A minibinder for cytochrome c, round by round

The starting design is a 70-residue helical minibinder that lays its fourth helix against a mostly helical face of its target, cytochrome c from Ectothiorhodospiraceae.

Target sequence: MMQMSRNVFVGTAAVLALGLPATGSAFDLGAEATIDYRQGVMRAIGGNMASTAAIVVDGADYRDNLEMHARYLVDATRDIPALFPEDSDFGETDALAAVWEEPEKFAERARDTHEAAVALHAAVEVGDDAEMGQRFRALGQSCRSCHDDFRQSD

Starting binder sequence: SKADMLAIVKEYLEKYDIGKIDDFEEFLKEKQNEFLERYDEGILAEYGMNQQELKNMVEDVILALLFKSQ

Co-folded model of the target and the binder:
Amino acid sequence: MMQMSRNVFVGTAAVLALGLPATGSAFDLGAEATIDYRQGVMRAIGGNMASTAAIVVDGADYRDNLEMHARYLVDATRDIPALFPEDSDFGETDALAAVWEEPEKFAERARDTHEAAVALHAAVEVGDDAEMGQRFRALGQSCRSCHDDFRQSD
Amino acid sequence: SKADMLAIVKEYLEKYDIGKIDDFEEFLKEKQNEFLERYDEGILAEYGMNQQELKNMVEDVILALLFKSQ
């Protein structure tokens, strides 16, 4: 208890430092980790799209890396619905309730996105610049369309 | 050249906060139409392009700016 002084209060990994959540429970901790994970995956997808755009649209001299970016996008979009289990529909999330209220529509949009990523990867493997541009646009449109329907806008 | 047009399109569109656009499809169509009104097929030929290539370029730039703002 002597480590609970005001000075230790600031520097301790004590219960206060965890910001004992007013609504916290064991379930809240699991949902927060799930939400953190899917937000991290979405940021990584966004970063790979940004790098792909820099190469395909802006002509950045990193064409040898396109296959790596496209392969990541294929892998990361393979099972997007698995990132949104029902026990993660609350807390600090930007996902709209429609994700869980319209699961078939959400899964269809996720499949469209994955298929667009597969098509982009195929175009990159062939090295067809016109096809890569077309497939990049299709993938980007799919990402935006899904976000418009299933993510809170700011 | 197409590179010259790309620079023009980027400079114009960089002025917008793309991440805060409420209706992406409406914004995209509006900007494509604005560029097509300014650059008819004859003018675009001087850049080595056609109108469809300009529409594609506008969309490519908007998407690139969107993901850059992430």

On binder helix 4, Leu63, Leu66 and Phe67 supply nonpolar contact, while Asn56, Glu59 and Asp60 gather around target Arg137. Binder Lys10 pairs with target Asp58, and binder Ile21 and Phe24 meet target Arg144. Below, residues belong to the binder unless marked as the target's. All structures and effects on binding are computed from modelled interfaces, not measured.

1. Which way does predicted affinity move with isoleucine in place of Val61? It stays about level. Either side chain only grazes target Val57 from helix 4, so the extra carbon seems to add little. The start remains the incumbent, the best design so far.

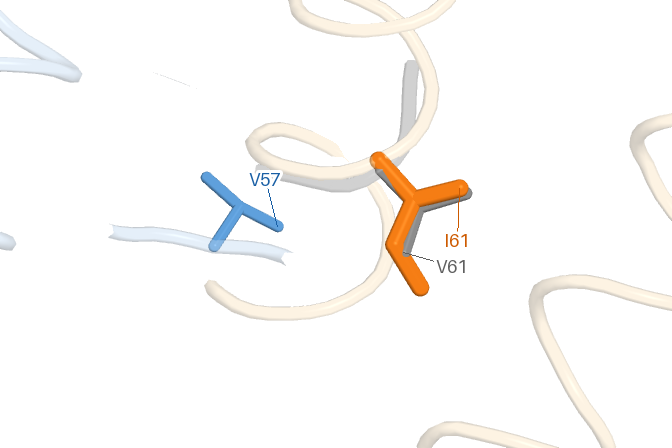
Isoleucine in place of Val61 near target Val57, with the old side chain gray, the new one orange and target residues blue. Only one of the repeated predictions is pictured each time, with dashes for its possible hydrogen bonds; the text goes by what most predictions agree on, which may be fewer bonds.

2. Do valine in place of Ile21 and tryptophan in place of Leu66 reduce predicted affinity? No, they raise it, and both carry forward. Leu66 touches target Arg144, whereas tryptophan also reaches target Cys143 and His147. Loop position 21 loses its backbone hydrogen bond to target Arg144, while Glu25 and Gln70 gain hydrogen bonds to target Gln141 and Arg151, respectively. The broad ring plausibly helps, though neither mutation is tested alone.

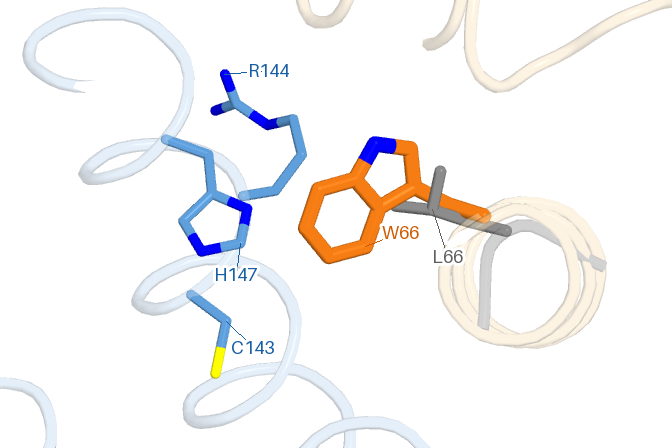
Tryptophan in place of Leu66, with target Cys143, Arg144 and His147.

3. Is a variant with tyrosine in place of Glu25 and isoleucine in place of Phe67 worth making for tighter binding? Probably not; predicted binding looks unchanged, and the incumbent stays. On helix 2, tyrosine gives up glutamate's links to target Gln141 and Arg144. Isoleucine still covers target Met49 and Ala50, trading target Gly140 and Cys143 for Phe136.

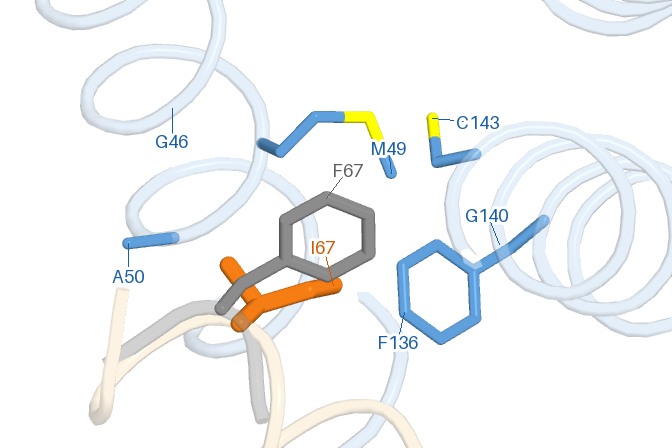
Isoleucine in place of Phe67, with target Met49, Ala50 and Phe136.

4. Are arginine in place of Leu63 and serine in place of Trp66 an upgrade on the incumbent? No, they are a large predicted downgrade. Arginine hydrogen-bonds to the backbone of target Gly140 but leaves target Phe136 and Arg137, and serine hardly reaches target Arg144. Lost nonpolar packing at either position could be responsible.

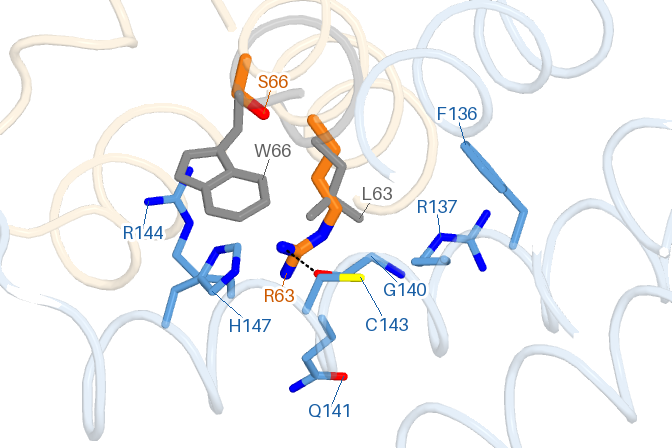
Arginine in place of Leu63 and serine in place of Trp66, with target Phe136, Gly140 and Arg144.

5. What happens to binding with arginine in place of Phe24 and tyrosine in place of Glu25? It is predicted to stay put, so neither is kept. Arg24 still rests on target Arg144 and adds a salt bridge to target Asp148, perhaps offsetting the polar links lost at position 25.

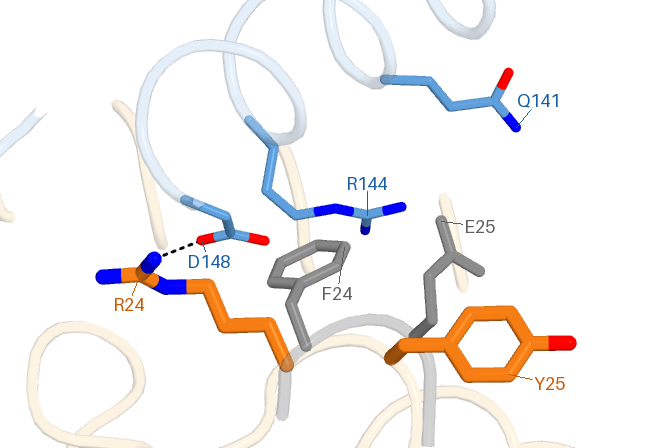
Arginine in place of Phe24 and tyrosine in place of Glu25, with target Gln141, Arg144 and Asp148.

6. Where does modelled affinity go with valine in place of Ala64 and glycine in place of Phe67? Essentially nowhere, and the incumbent holds. Position 64 still just brushes target Ala53, while glycine gives up all of the ring's packing. The contacts do not explain why this costs so little.

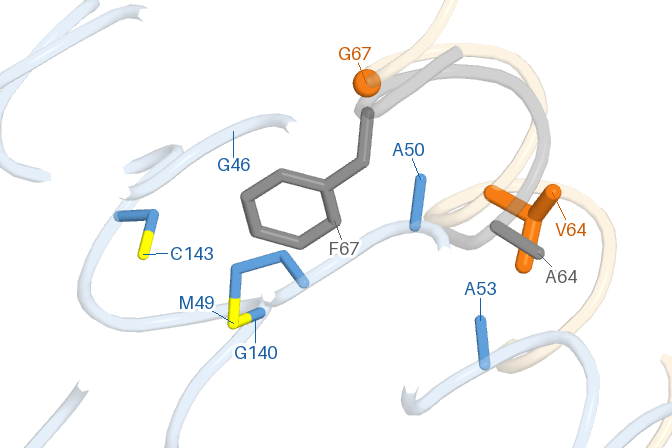
Glycine in place of Phe67 and valine in place of Ala64, with target Met49, Ala50 and Ala53.

7. Does histidine in place of Asp60 lower predicted affinity? Yes, sharply. Aspartate lies against target Val57 and forms a salt bridge with target Arg137. The variant cannot be placed reliably on the target, so its contacts are unknown; a bulky, mostly neutral ring may fit poorly here.

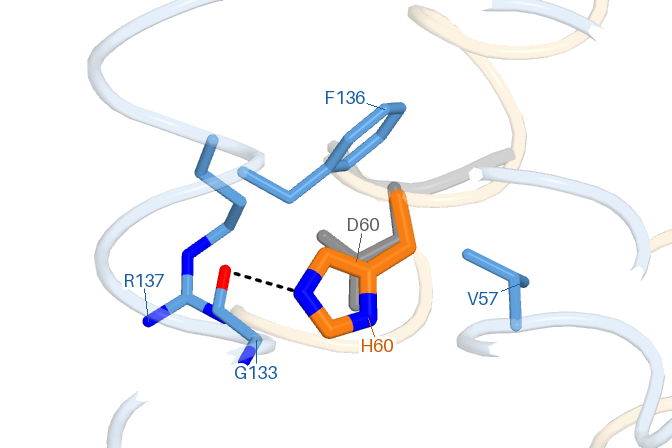
Histidine in place of Asp60, with target Val57, Phe136 and Arg137.

8. For tighter binding, is it worth synthesizing the design with alanine in place of both Lys10 and Val61? No, it is expected to bind worse. Helix 1 loses its salt bridge to target Asp58, while position 61 still skims target Val57. The missing charge pair is a likely cause, but either mutation may contribute.

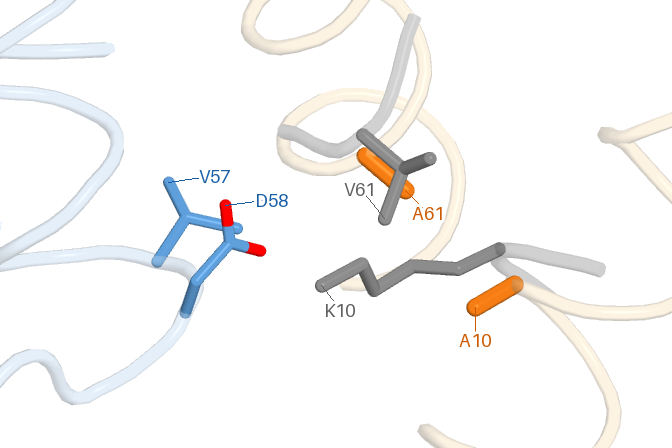
Alanine in place of Lys10 and Val61, with target Val57 and Asp58.

9. Do glutamate in place of Asp60 and tryptophan in place of Leu63 improve on the incumbent? No, the prediction is a sideways move. Glutamate preserves the salt bridge to target Arg137. Tryptophan keeps most of leucine's contacts, exchanging target Arg137 for Arg144, so both seem to do much the same job as before.

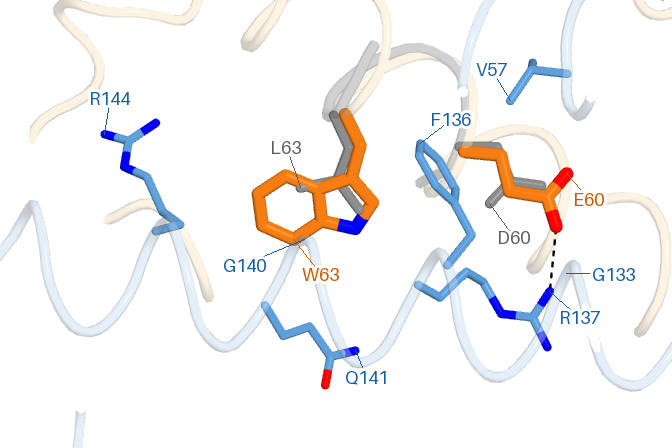
Tryptophan in place of Leu63 and glutamate in place of Asp60, with target Phe136, Arg137 and Arg144.

10. How does binding respond to phenylalanine in place of Leu28 and leucine in place of Phe67? It holds steady in the prediction, and neither is adopted. Phe28 settles against target Gln141 and Arg144, while Leu67 trades target Gly140 and Cys143 for Phe136. The effects may cancel, or both may be small.

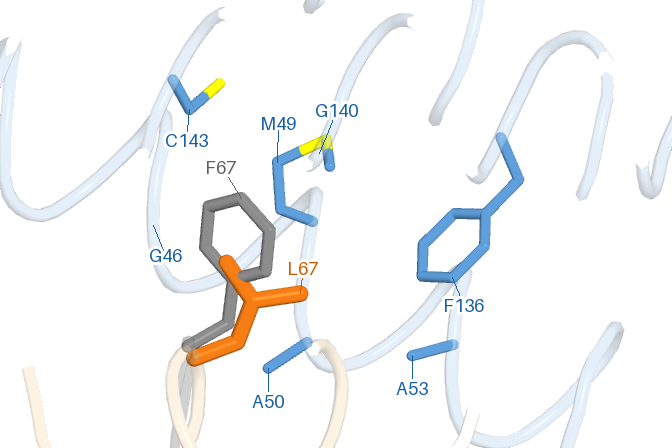
Leucine in place of Phe67, with target Met49, Ala50 and Phe136.

11. In which direction does computed affinity move with aspartate in place of Asn56 and phenylalanine in place of Val61? Downward. Asp56 gains a salt bridge to target Arg137, but Phe61 only grazes target Val57 and Asp58. Asp60 and Leu63 lose some packing, and Glu25 loses a hydrogen bond. This round alone cannot separate the mutations.

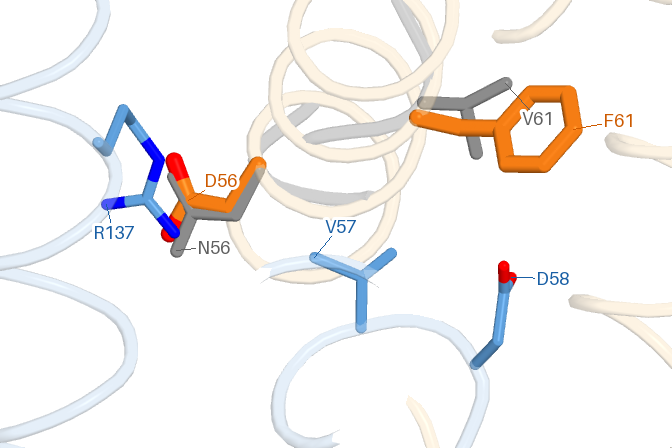
Aspartate in place of Asn56 and phenylalanine in place of Val61, with target Val57, Asp58 and Arg137.

12. Does aspartate in place of Asn56, by itself, reduce predicted affinity? No, it leaves it about as is, and the incumbent stays. The added salt bridge to target Arg137 brings no net benefit, perhaps because Asp60 stops packing on that arginine. This implicates Phe61, alone or in combination, in the previous round's decline.

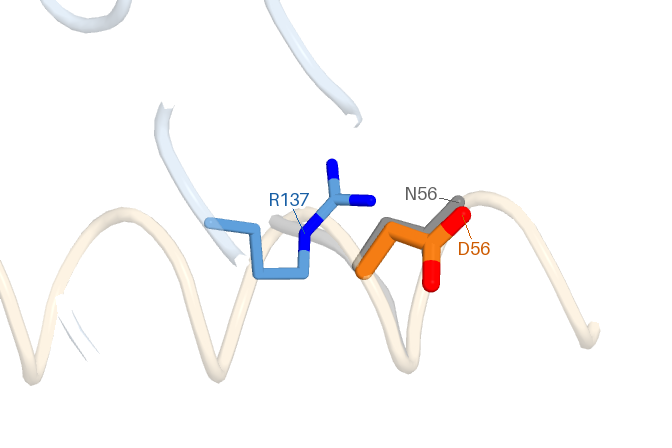
Aspartate in place of Asn56, with target Arg137.

13. Is the variant with glycine in place of Asp60 worth making for a tighter grip? Likely so; predicted binding improves, and it becomes the incumbent. Glycine makes only faint contact, but Glu59 takes over the salt bridge to target Arg137, and Leu6 and Lys10 pack against target Asp58. Space may be tight here: flexible glutamate is tolerated, histidine is not, and having no side chain may let neighbours settle closer.

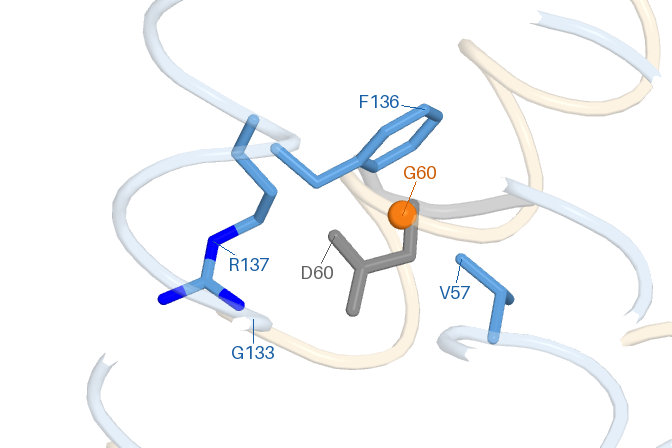
Glycine in place of Asp60, with target Val57, Phe136 and Arg137.

14. Are glutamine in place of Glu25 and methionine in place of Ala64 an upgrade? Yes, a predicted one, and both join the incumbent. Gln25 swaps a salt bridge with target Arg144 for a hydrogen bond to target Gln141. Methionine stretches across target Ala53, Val57 and Asp58, apparently filling space beyond the reach of alanine or valine. Ile18 and Val21 also gain backbone hydrogen bonds to target Arg144. Neither mutation can claim sole credit.

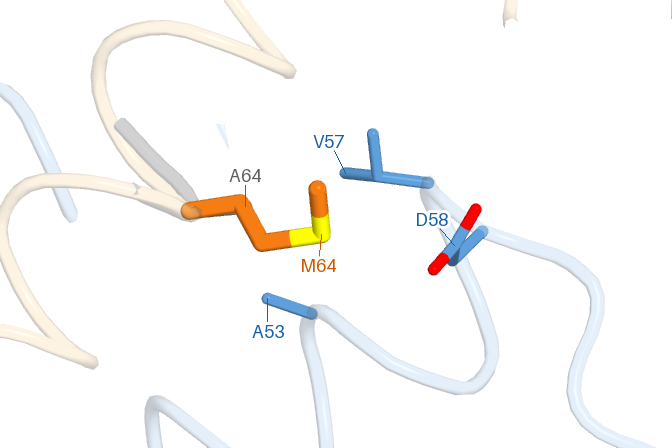
Methionine in place of Ala64, with target Ala53, Val57 and Asp58.

15. What becomes of binding with methionine in place of Lys10 and threonine in place of Phe67? It is predicted to fall steeply. Methionine touches target Asp58 but cannot pair with its charge, and threonine retains only target Met49. Since glycine is tolerated at position 67 in round 6, the lost salt bridge may matter more, though the surrounding design differs.

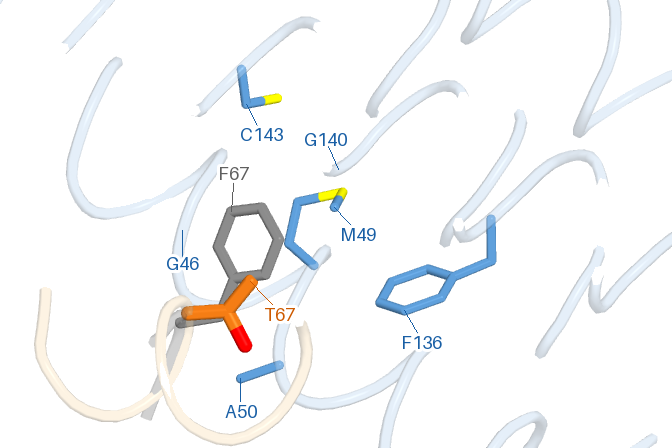
Threonine in place of Phe67, with target Met49, Ala50 and Phe136.

16. Which way does expected affinity shift with tyrosine in place of Glu59? Far downward. Tyrosine keeps the packing on target Arg137 and the hydrogen bond to target Gln141, but loses the salt bridge. With Asp60 already gone, that arginine probably depends on Glu59 for an acidic partner.

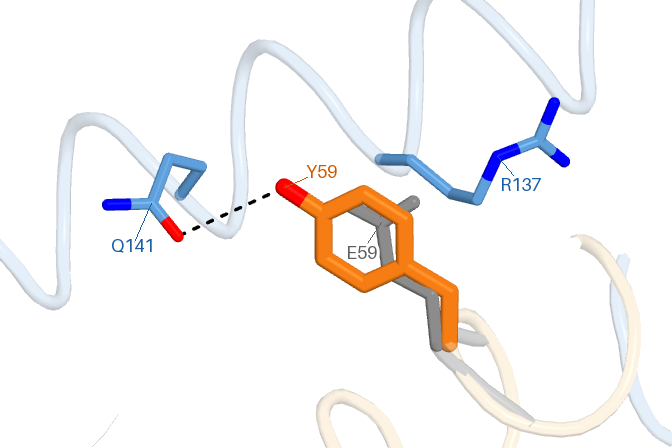
Tyrosine in place of Glu59, with target Arg137 and Gln141.

17. Do leucine in place of Trp66 and isoleucine in place of Phe67 weaken predicted binding? Yes, greatly. Leucine loses target Cys143 and His147, and isoleucine loses target Gly140 and Cys143. Ile67 is tolerated beside tryptophan in round 3, which suggests that the cost comes from removing Trp66, or both rings together.

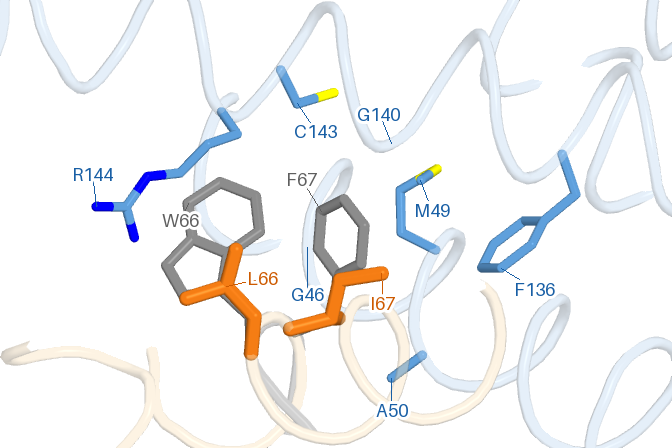
Isoleucine in place of Phe67 and leucine in place of Trp66, with target Met49, Cys143 and Arg144.

18. Does a variant with serine in place of Gln25 and tryptophan in place of Glu59 merit synthesis as a tighter binder? No, it is predicted to bind far worse. In the incumbent, both positions hydrogen-bond to target Gln141, and Glu59 pairs with target Arg137. The variant's placement is too uncertain to read contacts from, but a penalty for losing the acid would agree with round 16.

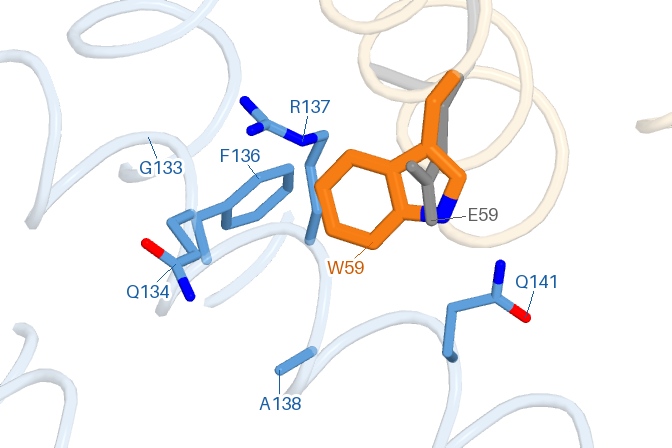
Tryptophan in place of Glu59, laid onto the earlier design's pose, with target Arg137 and Gln141.

The best design overall comes from round 14. It carries Val21, Gln25, Gly60, Met64 and Trp66, has a confidently modelled interface, and is predicted to bind far better than the start.

Final binder sequence: SKADMLAIVKEYLEKYDIGKVDDFQEFLKEKQNEFLERYDEGILAEYGMNQQELKNMVEGVILMLWFKSQ

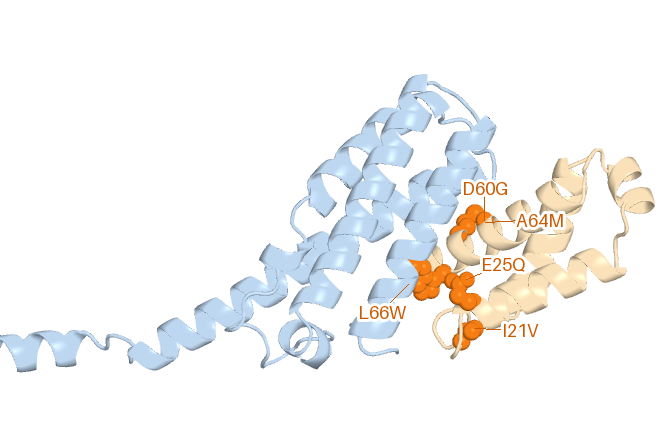
The whole final complex, with the target pale blue, the binder pale orange and side chains that differ from the start as orange spheres.

Against this target, the predictions favor a nonpolar strip on helix 4 supported by charge pairs. The strip uses a large hydrophobic residue at position 63 over target Phe136 and Gly140, a long flexible one at 64 against target Ala53 and Val57, and tryptophan at 66 across target Cys143, Arg144 and His147. Phe67 covers target Met49 and Ala50 but appears more forgiving. The favored charges are an acid at 59 for target Arg137 and lysine at 10 for target Asp58, with glycine at 60 and valine or isoleucine at 61 nearby. Much of this rests on paired mutations, so the evidence is most direct at 59 and 60. The predictions argue against aromatic rings at 59 through 61, against removing the charge at 10, and against turning 63 and 66 polar together.